Mutations in a nanobody designed against a SelT/SelW/SelH family protein

The target is a SelT/SelW/SelH family protein from an unclassified Psychrilyobacter. Its site is mostly helical and mixes exposed leucines with charged and polar side chains.

Target sequence: MKPVLSIEFCISCGYEKRALTLMETFVRLYKNDVSSFNLIPSSGGAFEIKFEDLLIFSKRSEDRFPITEELLRTLDEKIRDKK

Starting nanobody (VHH): QVQLVESGGGLVQAGGSLRLSCAASGFTSTSYIGYWYRQAPGKEREWVAAIISFNDRGRYADSVKGRFTISRDNAKNTVYLQMNSLKPEDTAVYYCNVDKLTDDYDNDDYWGQGTQVTVSA

Predicted starting complex, target first:
Amino acid sequence: MKPVLSIEFCISCGYEKRALTLMETFVRLYKNDVSSFNLIPSSGGAFEIKFEDLLIFSKRSEDRFPITEELLRTLDEKIRDKK
Amino acid sequence: QVQLVESGGGLVQAGGSLRLSCAASGFTSTSYIGYWYRQAPGKEREWVAAIISFNDRGRYADSVKGRFTISRDNAKNTVYLQMNSLKPEDTAVYYCNVDKLTDDYDNDDYWGQGTQVTVSA
């Protein structure tokens, strides 16, 4: 079964544009590697990226937004390893 | 101002090969995703292949996997699509597209005019 890729983001903080922009890149690139793409409205400054059960980036932990190329390097490895 | 120019299309018999090029001008990037799409008459545009600027591993639609190879030459700001074992169903206008990975929340798509590929039986 193909994995799920999700972005949990603080909607009250106004992070929806960041989340949508990043999700566009994910959808365009990984549409055939992933079963679904989830945008999860949240609070508390969240910007959390999960691949299946794996938290691959956490704004809560890093106190910054992710760098897209770094996410893609991580995702490429996880998708390759899942094959 | 970014411009993308596709080239390399033409008429070829089934089983033949073509190599498409997508040259970018007005664009200097160390971080991008290159895409190829195609659109046959009366059909929706469909994704064909993608490559990320940091490695040589391409991604492909199932209909072209094993026959097409995407590659890039960052020094020339050019993305390529090598098409082998061509079939009549590959007949389409082929478009390239580039997504810059700049984290500036810019959703502007850059598309070329396309290059016609016609595969005869």

Numbering is sequential along each chain and follows no antibody scheme. All structures and mutational effects are computed, not measured. Each mutant is made from and compared with the baseline, the best design so far.

With T102S, D103N and Y105D in CDR3, the predicted interaction is reinforced. S102 gains a backbone hydrogen bond to target T68, and N103 extends its position's contacts from target T68 to R18 and I67. D105 gives up the tyrosine's hydrogen bond to target R18 but reaches K17 and bonds to T21 through its backbone. The loop may simply seat better. This mutant becomes the baseline.

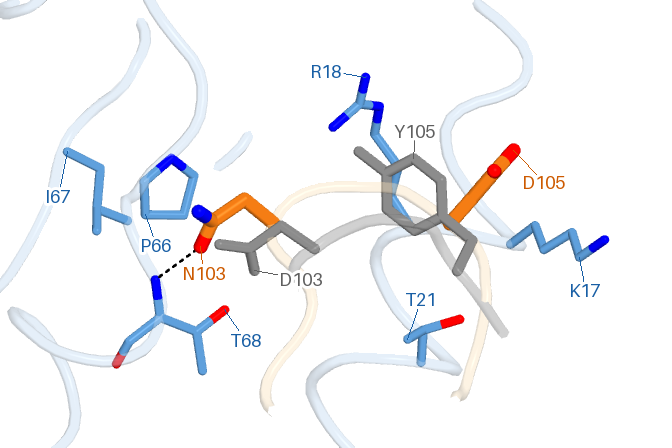
Y105D and D103N near target R18, T21 and T68, with old side chains gray, new ones orange and target residues blue. In every panel, a dashed line is a polar contact in that particular model; the text counts only contacts that most of the models share.

Predicted binding with F54N, R57N and L101Q worsens sharply. In the baseline, F54 and L101 both rest against target L72, while R57 pairs with target D76. The mutant cannot be placed reliably, perhaps because polar amides cover the leucine poorly.

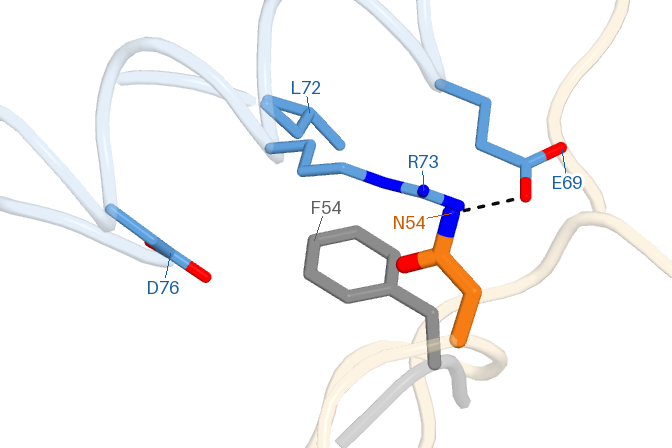
F54N near target E69, L72 and R73.

Together, Y35L, F54W, R59S and N107Y seem highly unfavorable to modelled binding. No dependable complex emerges, so the new contacts are unknown. Serine cannot reproduce the salt bridges from R59 to target D33 and D76, although any of the mutations could contribute.

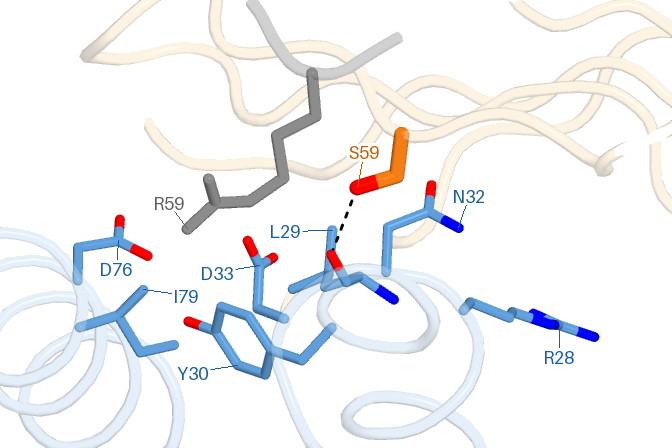
R59S near target L29, Y30, D33 and D76.

Introducing Y35F, D99L, D104G and D106E increases predicted affinity. F35 lies against target R28 as the tyrosine did, while L99 gives up a salt bridge to that arginine and only grazes the helix. G104 stays peripheral, and E106 gains a backbone hydrogen bond to target T21. Shedding charge from a very acidic CDR3 may outweigh the lost bridge. All four mutations are carried forward.

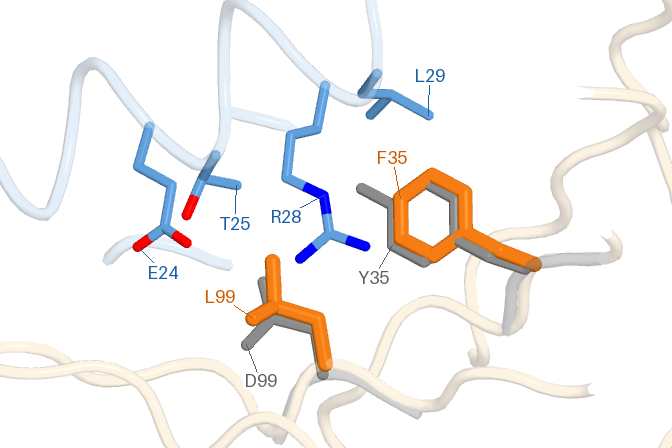
Y35F and D99L near target E24, T25 and R28.

The mutant with S31H and N103T is predicted to be a worse binder than the baseline. H31 keeps the hydrogen bond to target E69. T103 still touches target I67 but loses the asparagine's bonds to R18 and T68, which may loosen CDR3 despite new salt bridges further along the loop.

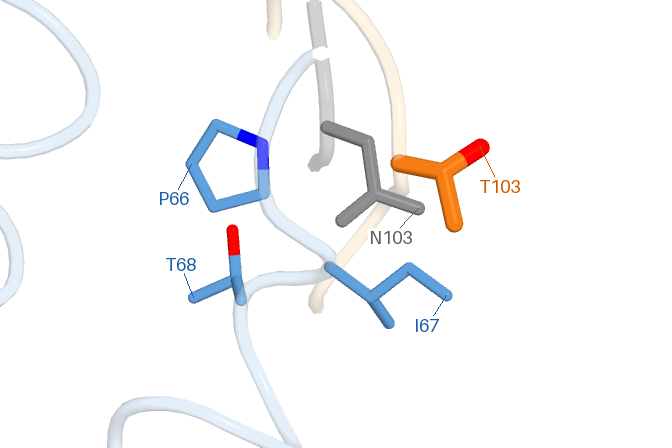
N103T near target I67 and T68.

Due to S31L, I33V, F35M and L99F, the predicted interaction is severely undermined. L31 trades a hydrogen bond to target E69 for nonpolar contact, and F99 presses against target E24, T25 and R28. V33 and M35 keep their partners, but binder Y37 loses its bond to target R28. The added bulk may disturb the fit around that arginine.

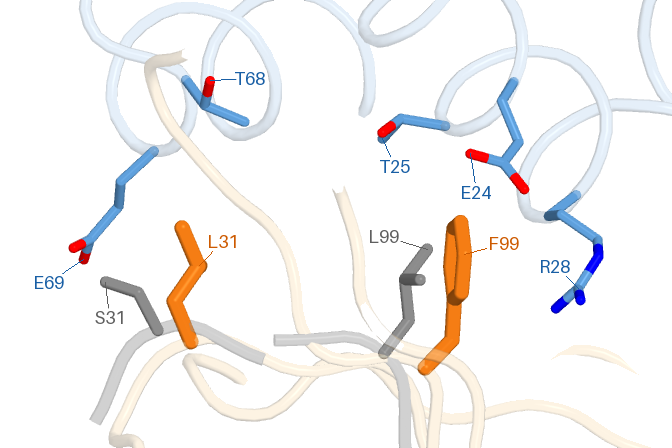
L99F and S31L near target T25, R28 and E69.

Modelled binding with F54Q, R59A, N103V and D105Q worsens greatly, and the mutant's placement is uncertain. The ring over target L72, the charge facing target D33 and D76, and the amide beside target T68 all disappear, probably removing several anchors at once.

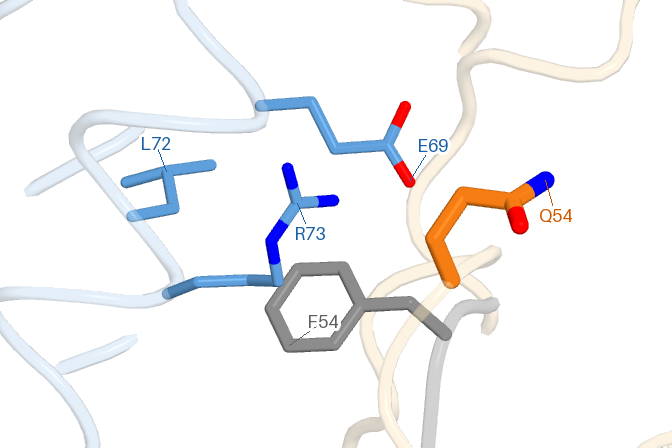
F54Q near target E69, L72 and R73.

Placed in the baseline, F54W, R59K and G104R appear unfavorable to predicted binding. W54 covers the same residues as phenylalanine, and R104 hardly reaches the target. K59 pairs with target D33 but not D76, which also loses its bonds to binder N55 and R57. Lysine may be unable to span two carboxylates as the broader arginine head does.

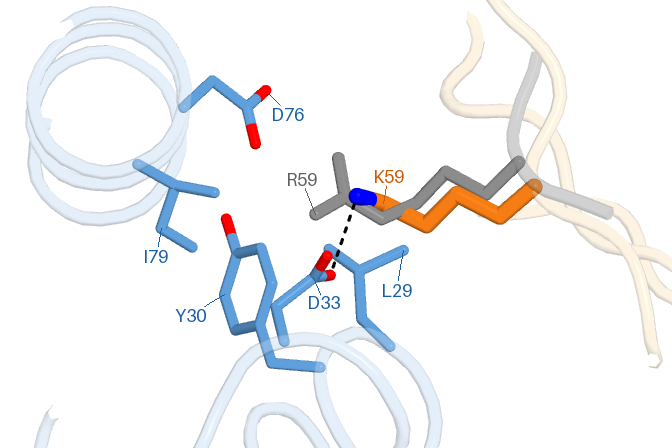
R59K near target D33 and D76.

Introducing I52V and D108E raises the computed affinity. The smaller V52 still meets target L29, position 108 has no lasting contact before or after, and binder R57 loses its salt bridge to target D76. These contacts do not explain the gain. Both mutations join the baseline.

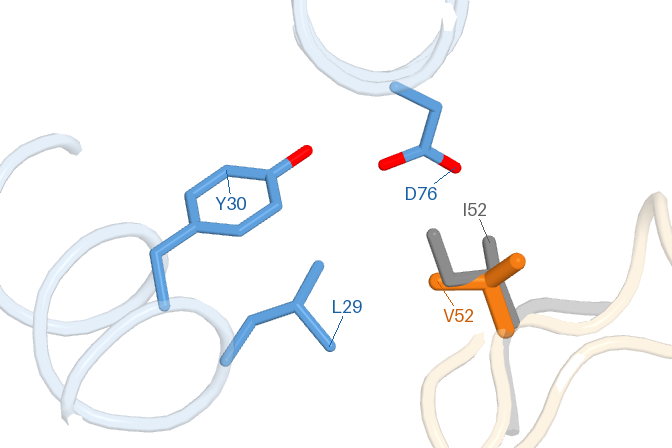
I52V near target L29 and Y30.

The mutant carrying F35V, N55F, R57D and S102P is expected to bind less well than the baseline. F55 and P102 add nonpolar contact, but position 55 loses its hydrogen bond to target D76, and D57 finds no partner. V35 scarcely reaches target R28, and binder Y37 no longer bonds to it. The new packing apparently fails to repay these losses.

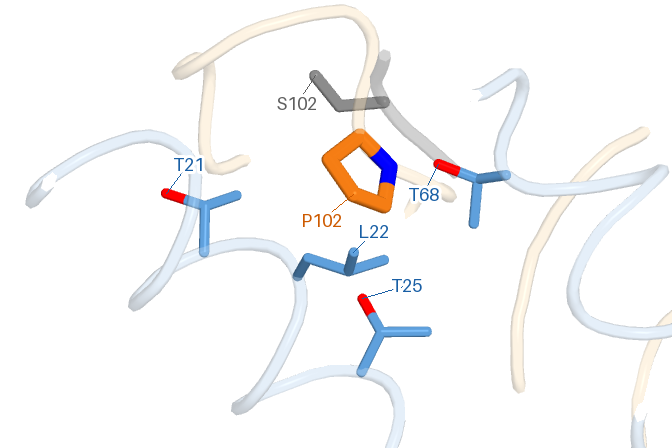
S102P near target T21, T25 and T68.

With R59E, N103F, G104S and E106D, the modelled interaction is greatly weakened. E59 replaces the arginine's salt bridges with a probably repulsive charge beside target D33. F103 retains contact with target I67 but none of the asparagine's hydrogen bonds. S104 and D106 do not engage the target.

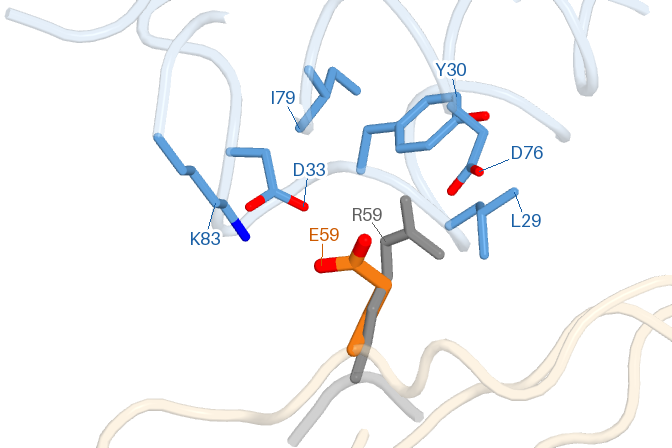
R59E near target D33 and D76.

Predicted binding with S31K, F54Y, L101I and S102Q declines. K31 forms a salt bridge with target E69, Y54 adds hydrogen bonds to target R73 and D76, and Q102 keeps its backbone bond. However, I101 withdraws from target E69 and L72, and binder N55 releases target D76. The new polar bonds may be worth less than the contacts given up.

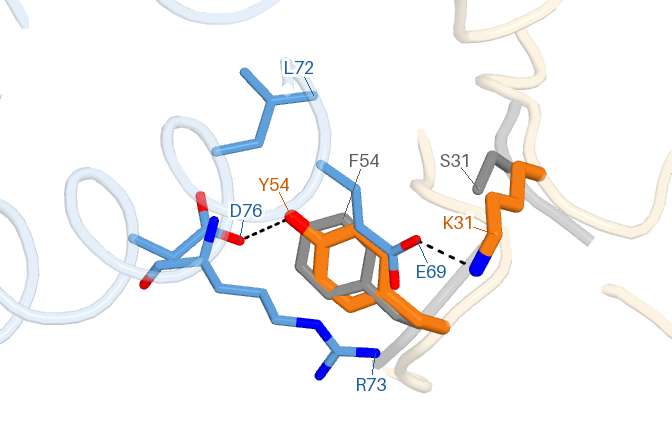
F54Y and S31K near target E69, R73 and D76.

S31M and F35M together seem inconsequential for predicted binding. M31 exchanges a hydrogen bond for contact along target T68 and E69, while M35 takes the ring's place against target R28. Flexible methionines may return about as much as is lost. The baseline is unchanged.

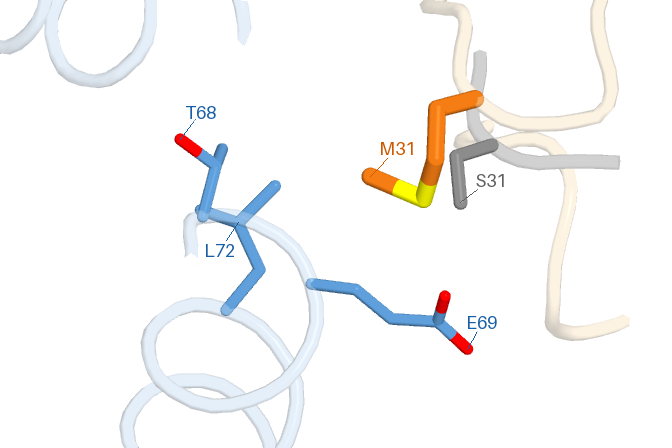
S31M near target T68 and E69.

Introducing F54A, R57W and R59V sharply decreases predicted affinity. A54 no longer reaches target L72, and V59 touches target L29 but loses Y30 and the salt bridges. W57 lies across target D76 and R80, which apparently does not compensate.

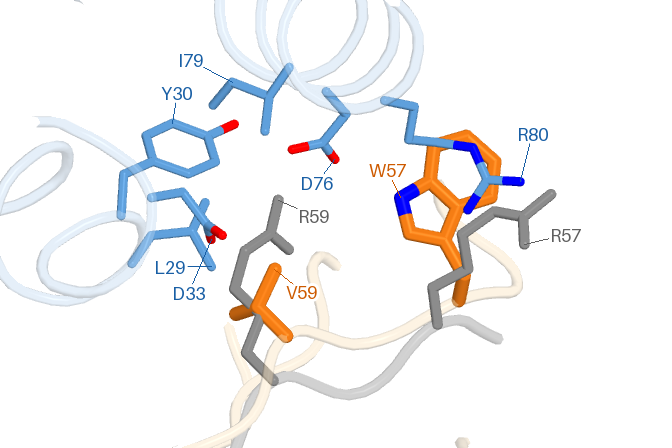
R59V and R57W near target L29, D33, D76 and R80.

The mutant with N97L and D105W is computed to be a far worse binder than the baseline. L97 cannot replace the asparagine's hydrogen bond to target R28, and the bond from binder Y37 goes too. W105 shifts from target K17 to R18 while keeping its backbone bond to T21. Depriving target R28 of polar partners is one plausible cost.

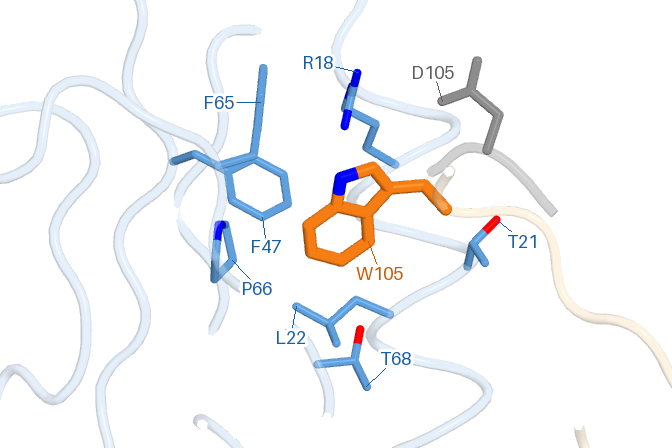
D105W near target R18 and T21.

Due to T30I, F54W and L99N, the predicted interaction is undermined. I30 makes no lasting contact, N99 remains marginal, and W54 keeps the phenylalanine's partners. As in the other placed mutants with a larger ring at 54, binder N55 loses its bond to target D76, suggesting local crowding.

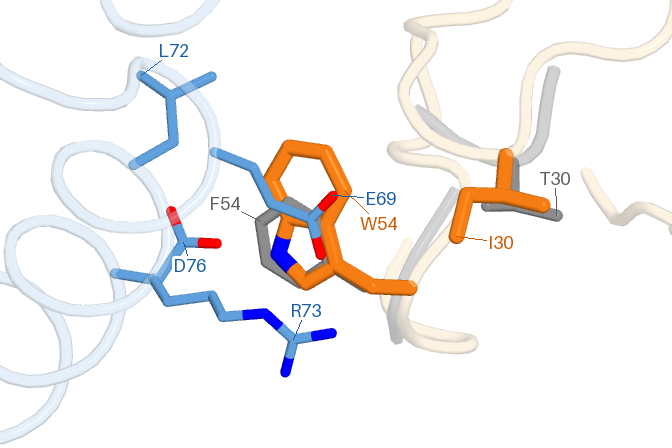
F54W and T30I near target E69, L72 and D76.

Computed binding with I33L, L99K and L101V falls steeply. L33 still meets target L29, and K99 pairs with target E24 but brings positive charge near R28. The shorter V101 loses target E69 and L72, while binder S102 and N103 lose backbone bonds, suggesting that CDR3 is unseated.

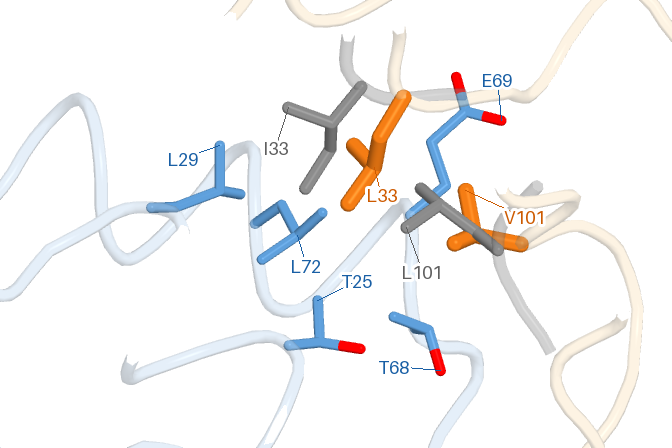
L101V and I33L near target L29, T68 and L72.

The reversions F35Y and N103D appear unfavorable to modelled binding. Both positions keep their contacts, and the only loss is between binder L101 and target L72. The contacts say little about which reversion matters.

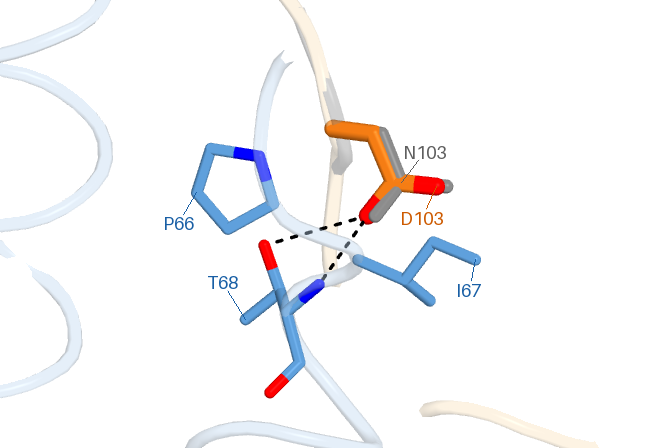
N103D near target I67 and T68.

Introducing F54L and R57D greatly lowers predicted affinity. L54 keeps target E69 but loses L72 and R73, so hydrophobicity may be insufficient without the ring's broad face. D57 removes a like-charge approach to target R80 but gains no contact.

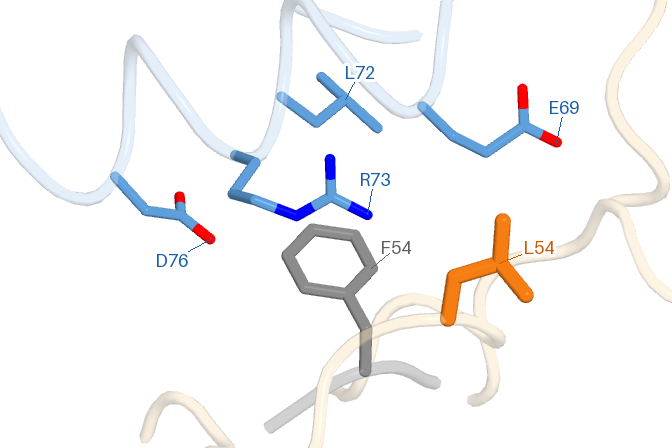
F54L near target E69, L72 and R73.

The best design overall carries Y35F, I52V, D99L, T102S, D103N, D104G, Y105D, D106E and D108E. It is predicted to bind far better than the starting nanobody, with a confidently modelled interface.

Final sequence: QVQLVESGGGLVQAGGSLRLSCAASGFTSTSYIGFWYRQAPGKEREWVAAIVSFNDRGRYADSVKGRFTISRDNAKNTVYLQMNSLKPEDTAVYYCNVLKLSNGDENEDYWGQGTQVTVSA

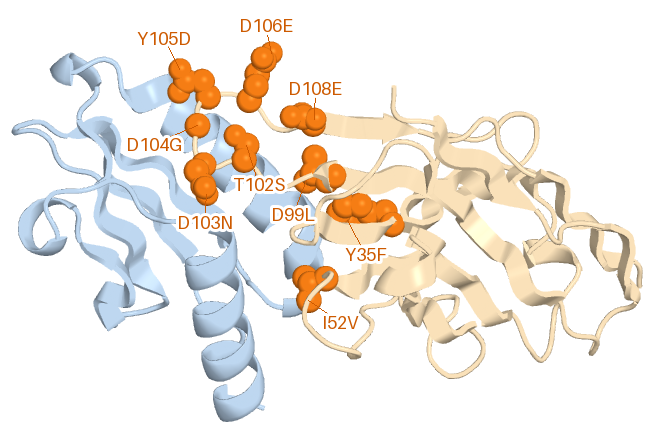
The final complex, with the target pale blue, the binder pale orange and side chains that differ from the start as orange spheres.

Because mutations always come in groups, preferences at single positions are inferences. The predictions favor a binder that covers target L72 with phenylalanine at 54 and leucine at 101, and target L29 with aliphatic residues at 33 and 52. They favor arginine at 59 to bridge target D33 and D76, supported by asparagine at 55. Target R28 is best surrounded by binder F35 and the polar Y37, N97 and D109, with methionine at 35 tolerated in one combination. In CDR3, serine at 102 and asparagine at 103 suit target T68, and leucine is preferred at 99. The predictions argue against shrinking or enlarging F54, replacing R59, shortening L101, placing bulk or positive charge beside target R28, and giving up the hydrogen bonds of N97 or N103 for hydrophobic side chains.